# Reading a minibinder's interface with shikimate kinase

The binder covers a mostly helical patch of shikimate kinase, where isoleucines and a tryptophan lie among charged side chains, next to a loop near the target's N-terminus.

Target sequence: MRSALAAGNHIMLPEIRSDRRPNLVLIGFMGTGKSTIGRLCARRLDMEFRDSDALIEQRTNLSIPQIFAEKGEPWFRRIERIIIEELASHQGLVIATGGGVPLDPTNVERLRASGLLVLLRAQPDVILERVGPVHKRPLLAQGTDPKERIRTLLAEREAAYRKAAHCVVDTSHCSPEESAEKVVLLYKVTQGG

Starting binder, 63 residues: MRFPPALFRGLKVAVREFLPGKRSLEELSEEEYREGVEVLRALFGLSEEEAREAIEIVLRARQ

Computed backbone of the complex, before any changes:
């Protein structure tokens, strides 16, 4: 017996139930809680959850660090654009995106056409605590001071993040549940007009 | 059509990313062909034969 997910020839996301709500898209730097908060939002909204980095790893059978090491960052970004286009073509999803996704205007255009973009922010100290082993983060594994690396990367990305987002939620001093509550409220207010 | 519309949209994006500016299979180096096939197989679960066919169809549609 075959389902769309188990079809031998194709592994695109299955056609989702007739949920016509706009997508809720979480953008921001690594360690701001996108996946954890995204799952909580999806449960509160009764929407499906997707994580773009997890999907890339699933499709390629490689971890993100392996992709960077074996294929390089430009290759990863091309794969990422393909995956983002797939996600943005659906409705009714909560999408957690990789931290580099908003740096490409094409990704931003596709995602904004699909739904609401919420930037999750956190202070560098909080990000450092949350990311765990830095050797599993290709962009942080280079160099000797991860906190300063985080500050540098955040400074480089700030303009792109702010330009991409419709709304911003700081997660530095919130539990994941509190952050999800704020995000869900913003989403519902936007739908209500 | 050989590929469902949703899959075909994904295939077009992938060919655009990895084989920009190509108009036929004959224009691909061996490295370009192998990478295109590898990507289509990984992202969409295609066989090598299906990936080759998808590339050809997408490239022909550009003309």
């Amino acid at each position: 017996m075959r389902s769309a997910l188990a079809a031998g020839n194709h592994i695109m996301l299955p056609e989702i139930r007739s949920d016509r709500r706009p997508n809720l898209v979480l953008i921001g730097f690594m360690g701001t809680g996108k996946s954890t908060i995204g799952r909580l939002c999806a449960r509160r909204l009764d929407m499906e959850f997707r994580d773009s980095d997890a999907l890339i790893e699933q499709r390629t059978n490689l971890s993100i660090p392996q992709i960077f090491a074996e294929k390089g960052e430009p290759w990863f970004r091309r794969i990422e654009r393909i995956i983002i286009e797939e996600l943005a073509s659906h409705q009714g999803l909560v999408i957690a995106t990789g931290g580099g996704v908003p740096l490409d205007p094409t990704n931003v255009e596709r995602l904004r056409a699909s739904g609401l973009l919420v930037l999750l922010r956190a202070q560098p100290d909080v990000i450092l605590e949350r990311v765990g082993p830095v050797h599993k983060r290709p962009l942080l594994a280079q160099g000797t001071d991860p906190k300063e690396r985080i500050r540098t990367l955040l400074a480089e990305r700030e303009a792109a993040y702010r330009k991409a987002a419709h709304c911003v939620v700081d997660t530095s001093h919130c539990s994941p549940e509190e952050s999800a509550e704020k995000v869900v409220l913003l989403y519902k207010v936007t739908q209500g007009g | 059509m050989r590929f469902p519309p949703a899959l075909f949209r994904g295939l077009k994006v992938a060919v655009r990313e990895f084989l920009p500016g190509k108009r036929s299979l004959e224009e691909l180096s061996e490295e370009e062909y192998r990478e295109g096939v590898e990507v289509l197989r990984a992202l969409f679960g295609l066989s090598e034969e299906e990936a080759r066919e998808a590339i050809e169809i997408v490239l022909r549609a550009r003309q």

All structures and effects here come from a computer model of the interface, not from measurement. Each mutant is made from the best design so far, and its swaps carry forward only if it improves on that design. Swapped positions are always the binder's.

## Mutant 1

The swaps are A to I at position 14, E to H at 17 and E to V at 50. A14 and E17 touch target I82, E17 also forms a salt bridge with target R81, and E50 has no steady partner. Would this mutant bind less well than the starting design?

Yes, far less well, the prediction says. No reliable pose emerges; losing the salt bridge or crowding position 14 could be responsible.

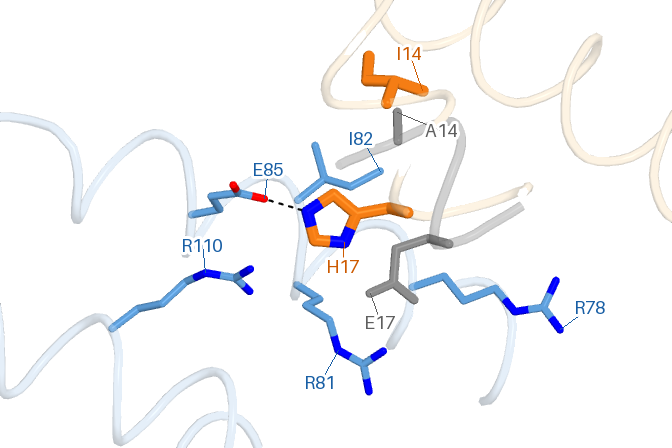
E to H at 17 and A to I at 14 near target R81 and I82, with old side chains gray, new ones orange and target residues blue. The close-ups each come from a single predicted structure, whose polar contacts are dashed; the text counts only contacts that most of the models share.

## Mutant 2

The swaps are G to H at position 10, L to P at 25 and R to E at 52. Only G10 reaches the target, grazing I82. Is this mutant a stronger binder than the starting design?

Yes, it is predicted to be stronger, and all three swaps stay. Binder H10 hydrogen-bonds to target E85 and rests against E86, plausibly filling space that glycine leaves empty, though the other swaps may contribute. Binder E50 gains a hydrogen bond to the target's own H10, while binder F44 leaves target M12.

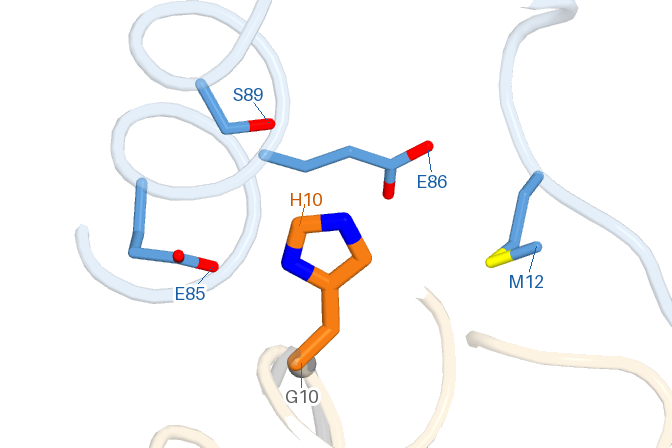
G to H at 10, with target M12, E85, E86 and S89.

## Mutant 3

Here the swaps are R to E at position 16 and V to A at 58. R16 lies near target R110, while V58 makes no lasting contact. A colleague expects poorer binding; is that so?

No, predicted binding is stronger, and both swaps are kept. Neither new residue holds a target contact. Relief of repulsion between the arginines is a likely reason, although that swap is not tested alone.

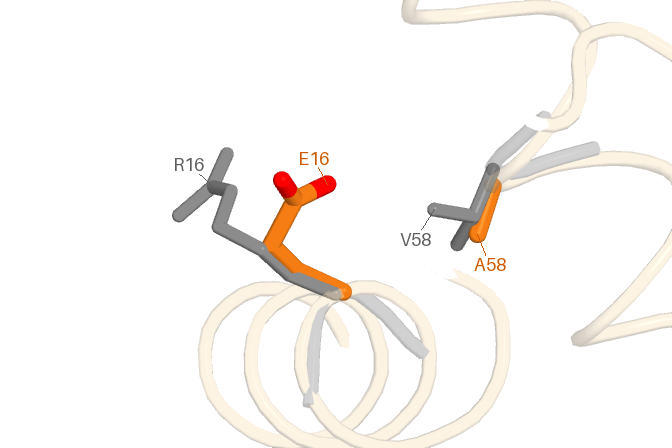
R to E at 16 and V to A at 58, with no target residue close enough to draw.

## Mutant 4

In helix 2, E35 hydrogen-bonds to target W75 and R41 has no steady partner. What do E to D at position 35 and R to Q at 41 do to the interaction?

They loosen it in the model. D35 keeps the hydrogen bond and Q41 stays unengaged, so the contacts leave the decline unexplained.

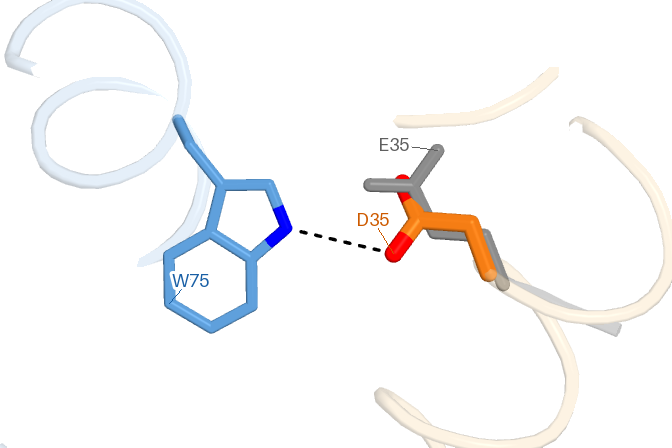
E to D at 35, with target W75.

## Mutant 5

This mutant has V to Q at position 13, E to R at 35 and E to R at 50. The old residues respectively touch target E85, bond to W75 and graze H10. Would it bind less well than the best design so far?

Yes, predicted binding is far worse, with no dependable pose. Two acids become arginines, which may suit this arginine-rich surface poorly.

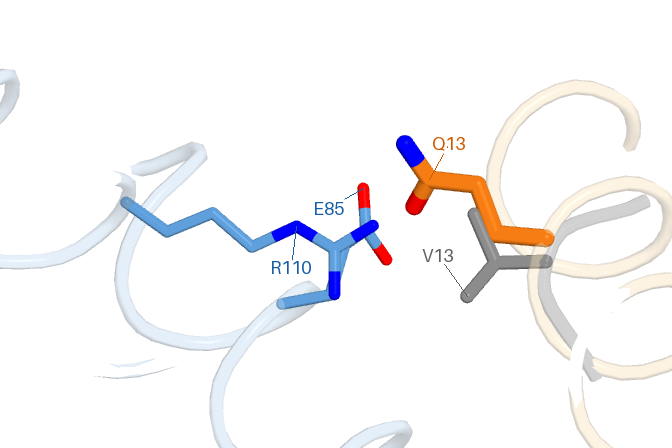
V to Q at 13, laid onto the earlier pose beside target E85 and R110.

## Mutant 6

Consider A to V at position 14, F to Q at 44 and E to Q at 50. A14 and F44 rest on target I82, and E50 grazes target H10. Is this a stronger binder?

No, it is computed to be far weaker. V14 still meets I82, but Q44 only brushes target I11 and R59, and Q50 has no partner. Losing the ring's hydrophobic cover over I82 may contribute.

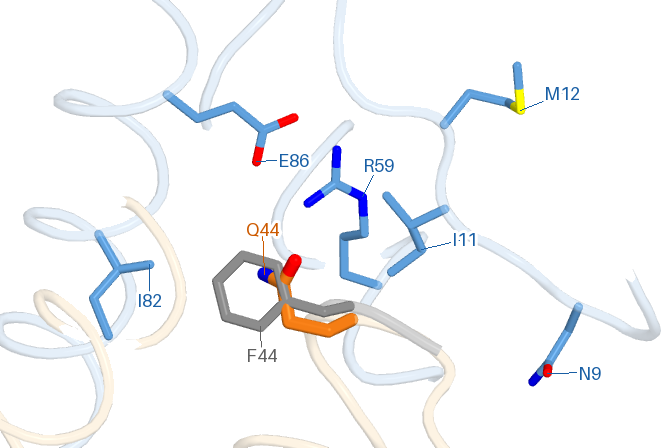
F to Q at 44, with target I11, R59 and I82.

## Mutant 7

The swaps are E to K at position 17 and F to M at 44. E17 pairs with target R81, and both old residues touch target I82. Is a colleague justified in expecting poorer binding?

Yes, modelled binding is far poorer, and the pose is uncertain. Lysine puts a positive charge where an acid faced R81, probably turning attraction into repulsion.

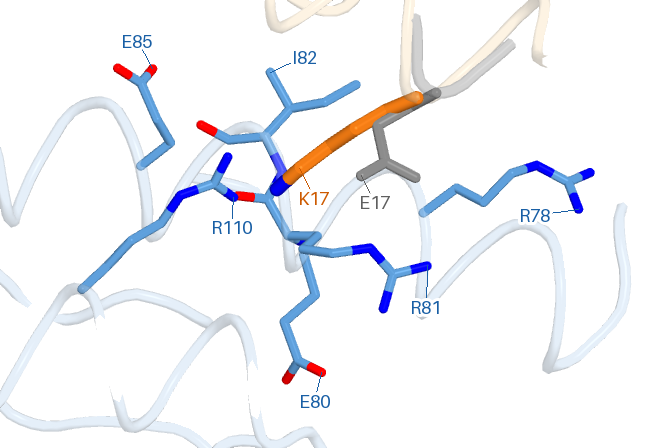
E to K at 17, laid onto the earlier pose beside target R78, R81 and I82.

## Mutant 8

E17 pairs with target R81, F18 lies against target W75, R78, I79 and I82, and L43 against target R59, I79 and I82. What do E to L at position 17, F to L at 18 and L to P at 43 do to the interaction?

They greatly loosen the predicted interaction. L17 touches R81 without a salt bridge, L18 misses W75 and I79, and P43 keeps a backbone bond to R59 but less packing. Each loss could matter, and proline may strain helix 2.

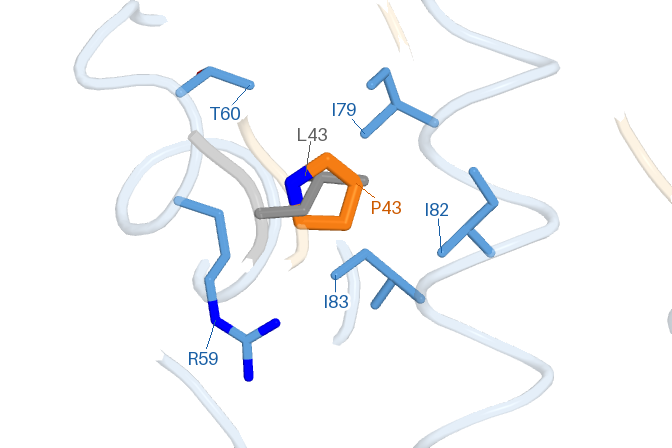
L to P at 43, with target R59, I79 and I82.

## Mutant 9

Take A to L at position 14, F to I at 18 and E to N at 50. A14 touches target I82, F18 spans the patch from W75 to I82, and E50 grazes target H10. Would this mutant bind less well?

Yes, far less well in the model, which cannot place it reliably. Extra bulk at 14 and a missing ring at 18 may spoil helix 1's fit.

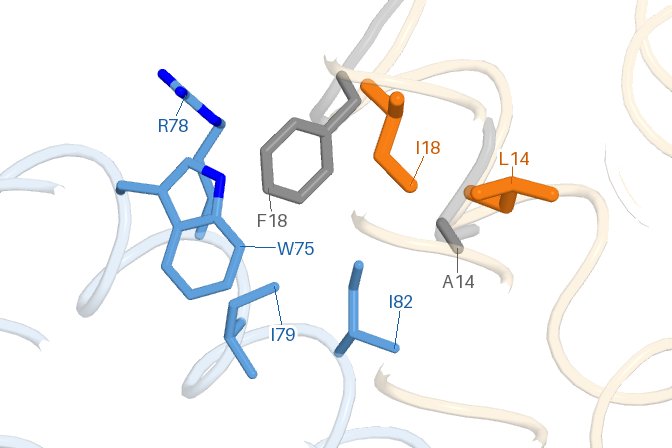
F to I at 18 and A to L at 14, with target W75, R78, I79 and I82.

## Mutant 10

The swaps are M to S at position 1, E to S at 27 and L to A at 28, all loop sites without steady target contacts. Is this a stronger binder than the best design so far?

Yes, it is predicted to be stronger, and all three carry forward. The new residues also stay off the target, so their contacts do not explain the gain.

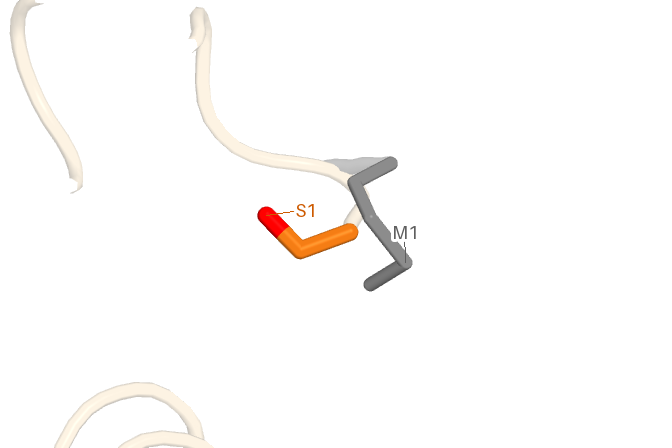
M to S at 1, with no target residue within drawing range.

## Mutant 11

This mutant has R to Q at position 9, V to F at 13 and F to A at 44. R9 forms a salt bridge with target E85, V13 and F44 touch target I82, and F44's backbone bonds to target I11. A colleague suspects poorer binding; do you agree?

The prediction agrees, by a wide margin. F13 reaches more residues, adding target R81 and R110, but Q9 loses the bridge and A44 touches only target M12. Those losses may outweigh the added packing.

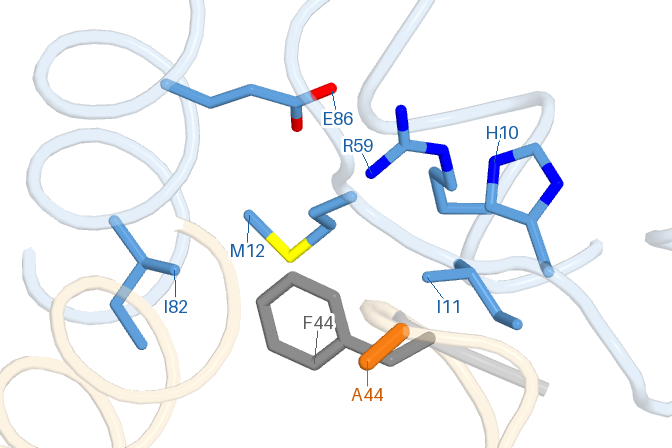
F to A at 44, with target I11, M12 and I82.

## Mutant 12

Loop residues P4 and L46 touch target H10, P4 only faintly, and E17 pairs with target R81. What do P to S at position 4, E to W at 17 and L to K at 46 do to the interaction?

They loosen it sharply in the calculation, leaving no trustworthy pose. Tryptophan cannot replace the salt bridge, which is one plausible cause.

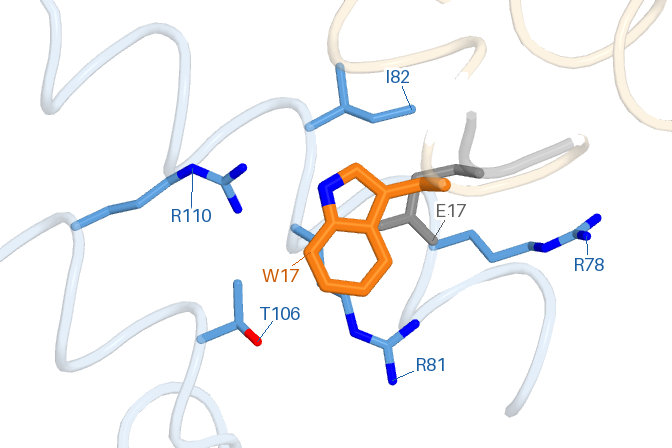
E to W at 17, with target R78, R81 and R110.

## Mutant 13

Consider V to E at position 13, F to V at 18 and E to M at 49. V13 touches target I82 and E85, F18 covers the hydrophobic patch, and E49 has no steady partner. Would this mutant bind less well?

Yes, it is expected to bind far less well, and no clear pose appears. E13 may repel target E85, and valine probably covers too little of the patch.

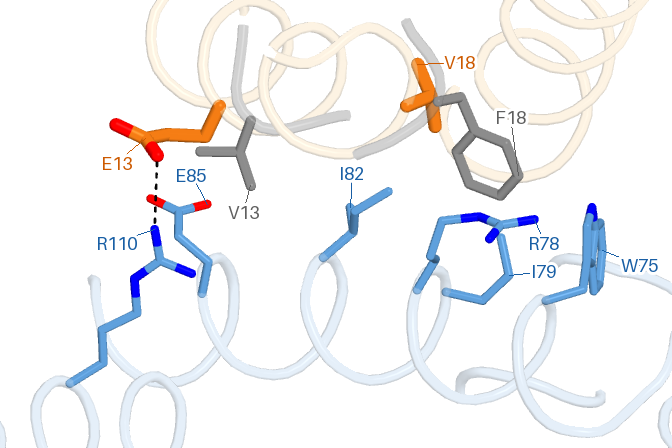
V to E at 13 and F to V at 18, with target W75, I79, I82 and E85.

## Mutant 14

The swaps are V to L at position 39, L to A at 43 and E to Q at 50. V39 touches target W75 and I79, L43 touches target R59, I79 and I82, and E50 bonds to target H10. Is this a stronger binder?

No, it is far weaker by prediction. L39 adds target R78, but A43 packs against I82 alone, Q50 loses the hydrogen bond, and binder E17 trades target R81 for R110. Thinner packing at 43 may unsettle the interface.

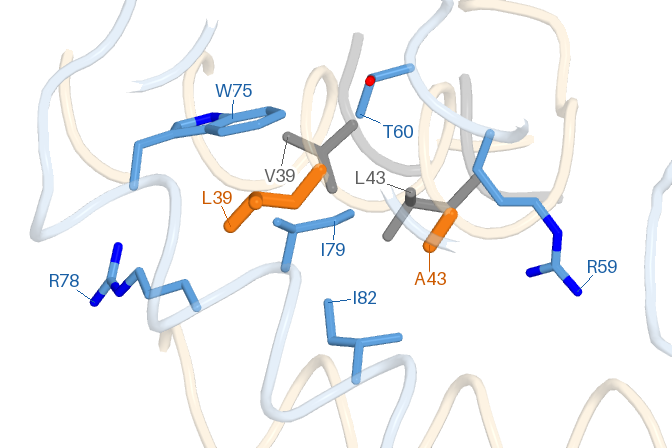
L to A at 43 and V to L at 39, with target R59, W75, I79 and I82.

## Mutant 15

Take L to V at position 7, V to Y at 13 and V to W at 39. The old residues respectively touch target H10 and M12, I82 and E85, and W75 and I79. Does a colleague's forecast of poorer binding hold?

Yes, computed binding is far poorer. Y13 bonds to target R110 and W39 adds target T60 and K71, but V7 loses leucine's contacts. The pose shifts, and binder F18 leaves target R78 and I79, suggesting that the larger rings displace it.

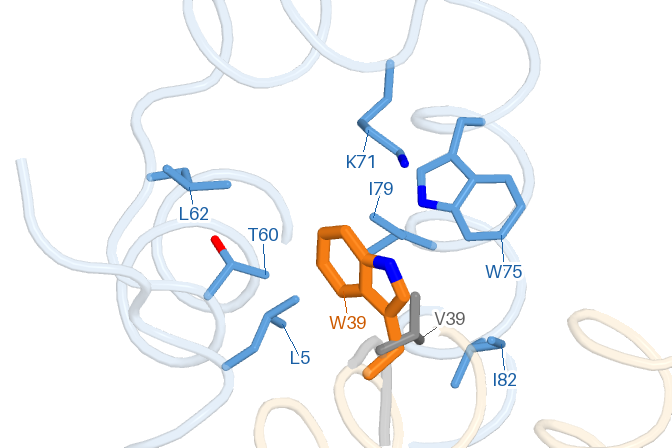
V to W at 39, with target T60, K71, W75 and I79.

## Mutant 16

F18 covers the hydrophobic patch, and L46 leans on target H10. What do F to A at position 18 and L to F at 46 do to the interaction?

They weaken it greatly in the model, with no convincing pose. Alanine probably leaves a gap where the ring sat, though F46 could also interfere.

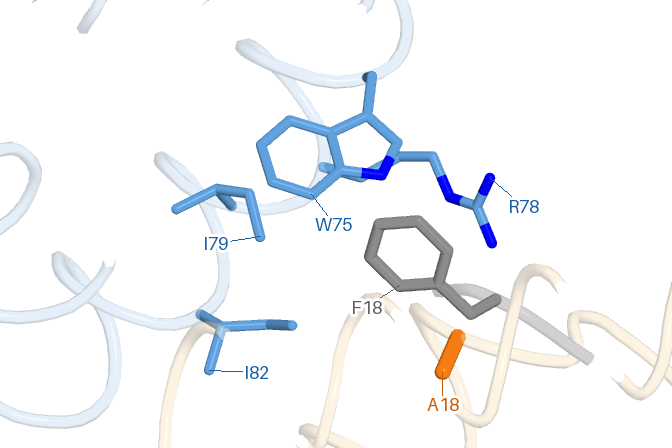
F to A at 18, with target W75, R78, I79 and I82.

## Mutant 17

The swaps are R to K at position 2, L to F at 7 and F to Y at 44. R2 grazes target L5, L7 touches target H10 and M12, and F44 meets target I11 and I82. Would this mutant bind less well?

Yes, less well according to the prediction. F7 and Y44 keep the old contacts and K2 loses only a faint one, so the cause is unclear.

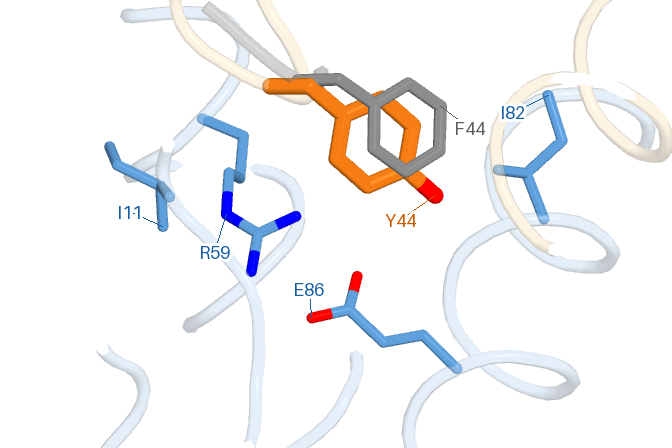
F to Y at 44, with target I11, R59, I82 and E86.

## Mutant 18

This mutant has R to K at position 2, R to E at 9 and A to F at 14. The old residues respectively graze target L5, pair with E85 and touch I82. Is it a stronger binder?

No, it is predicted to be far weaker. E9 loses the salt bridge, and although F14 still touches I82, binder L7 and E50 lose contacts with target H10. Charge repulsion and crowding are both plausible.

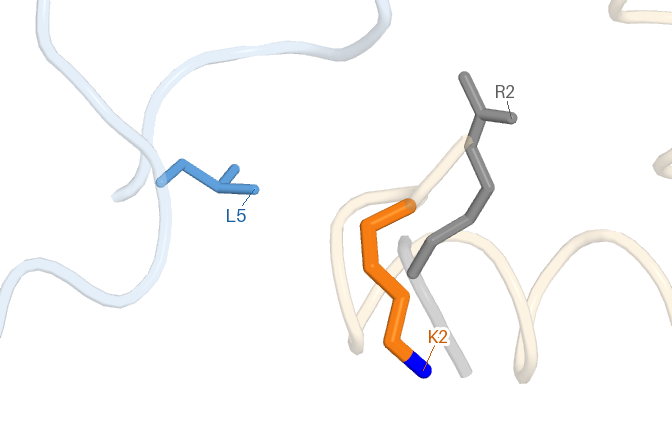
R to K at 2, with target L5.

## What this target wants from a binder

The best design overall is mutant 10, which includes the swaps of mutants 2 and 3 and is predicted to bind far better than the start.

Final sequence: SRFPPALFRHLKVAVEEFLPGKRSPESASEEEYREGVEVLRALFGLSEEEAEEAIEIALRARQ

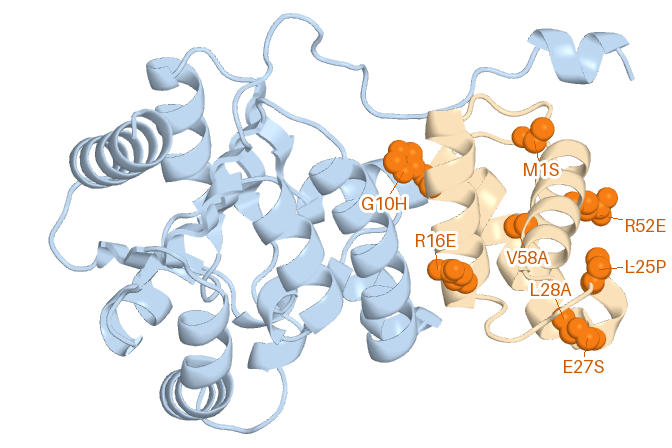
The final complex, with the target pale blue, the binder pale orange and side chains that differ from the start as orange spheres.

The predictions favor a closely fitted hydrophobic center over target W75, I79 and I82: phenylalanines at binder positions 18 and 44, leucine at 43, compact valines at 13 and 39, and a small alanine at 14. Binder L7, L46, E50 and the backbone of F44 hold the target's N-terminal loop.

Around that center, they favor complementary polar groups: binder E17 facing target R81, binder R9 and H10 facing target E85, and binder E35 bonding to target W75.

They disfavor like charges near target R81, E85 or R110, smaller side chains at binder positions 18, 43 and 44, and bulkier ones at 13, 14 and 39, even where bulk adds contacts. Because every mutant combines swaps, these preferences for single positions remain inferences.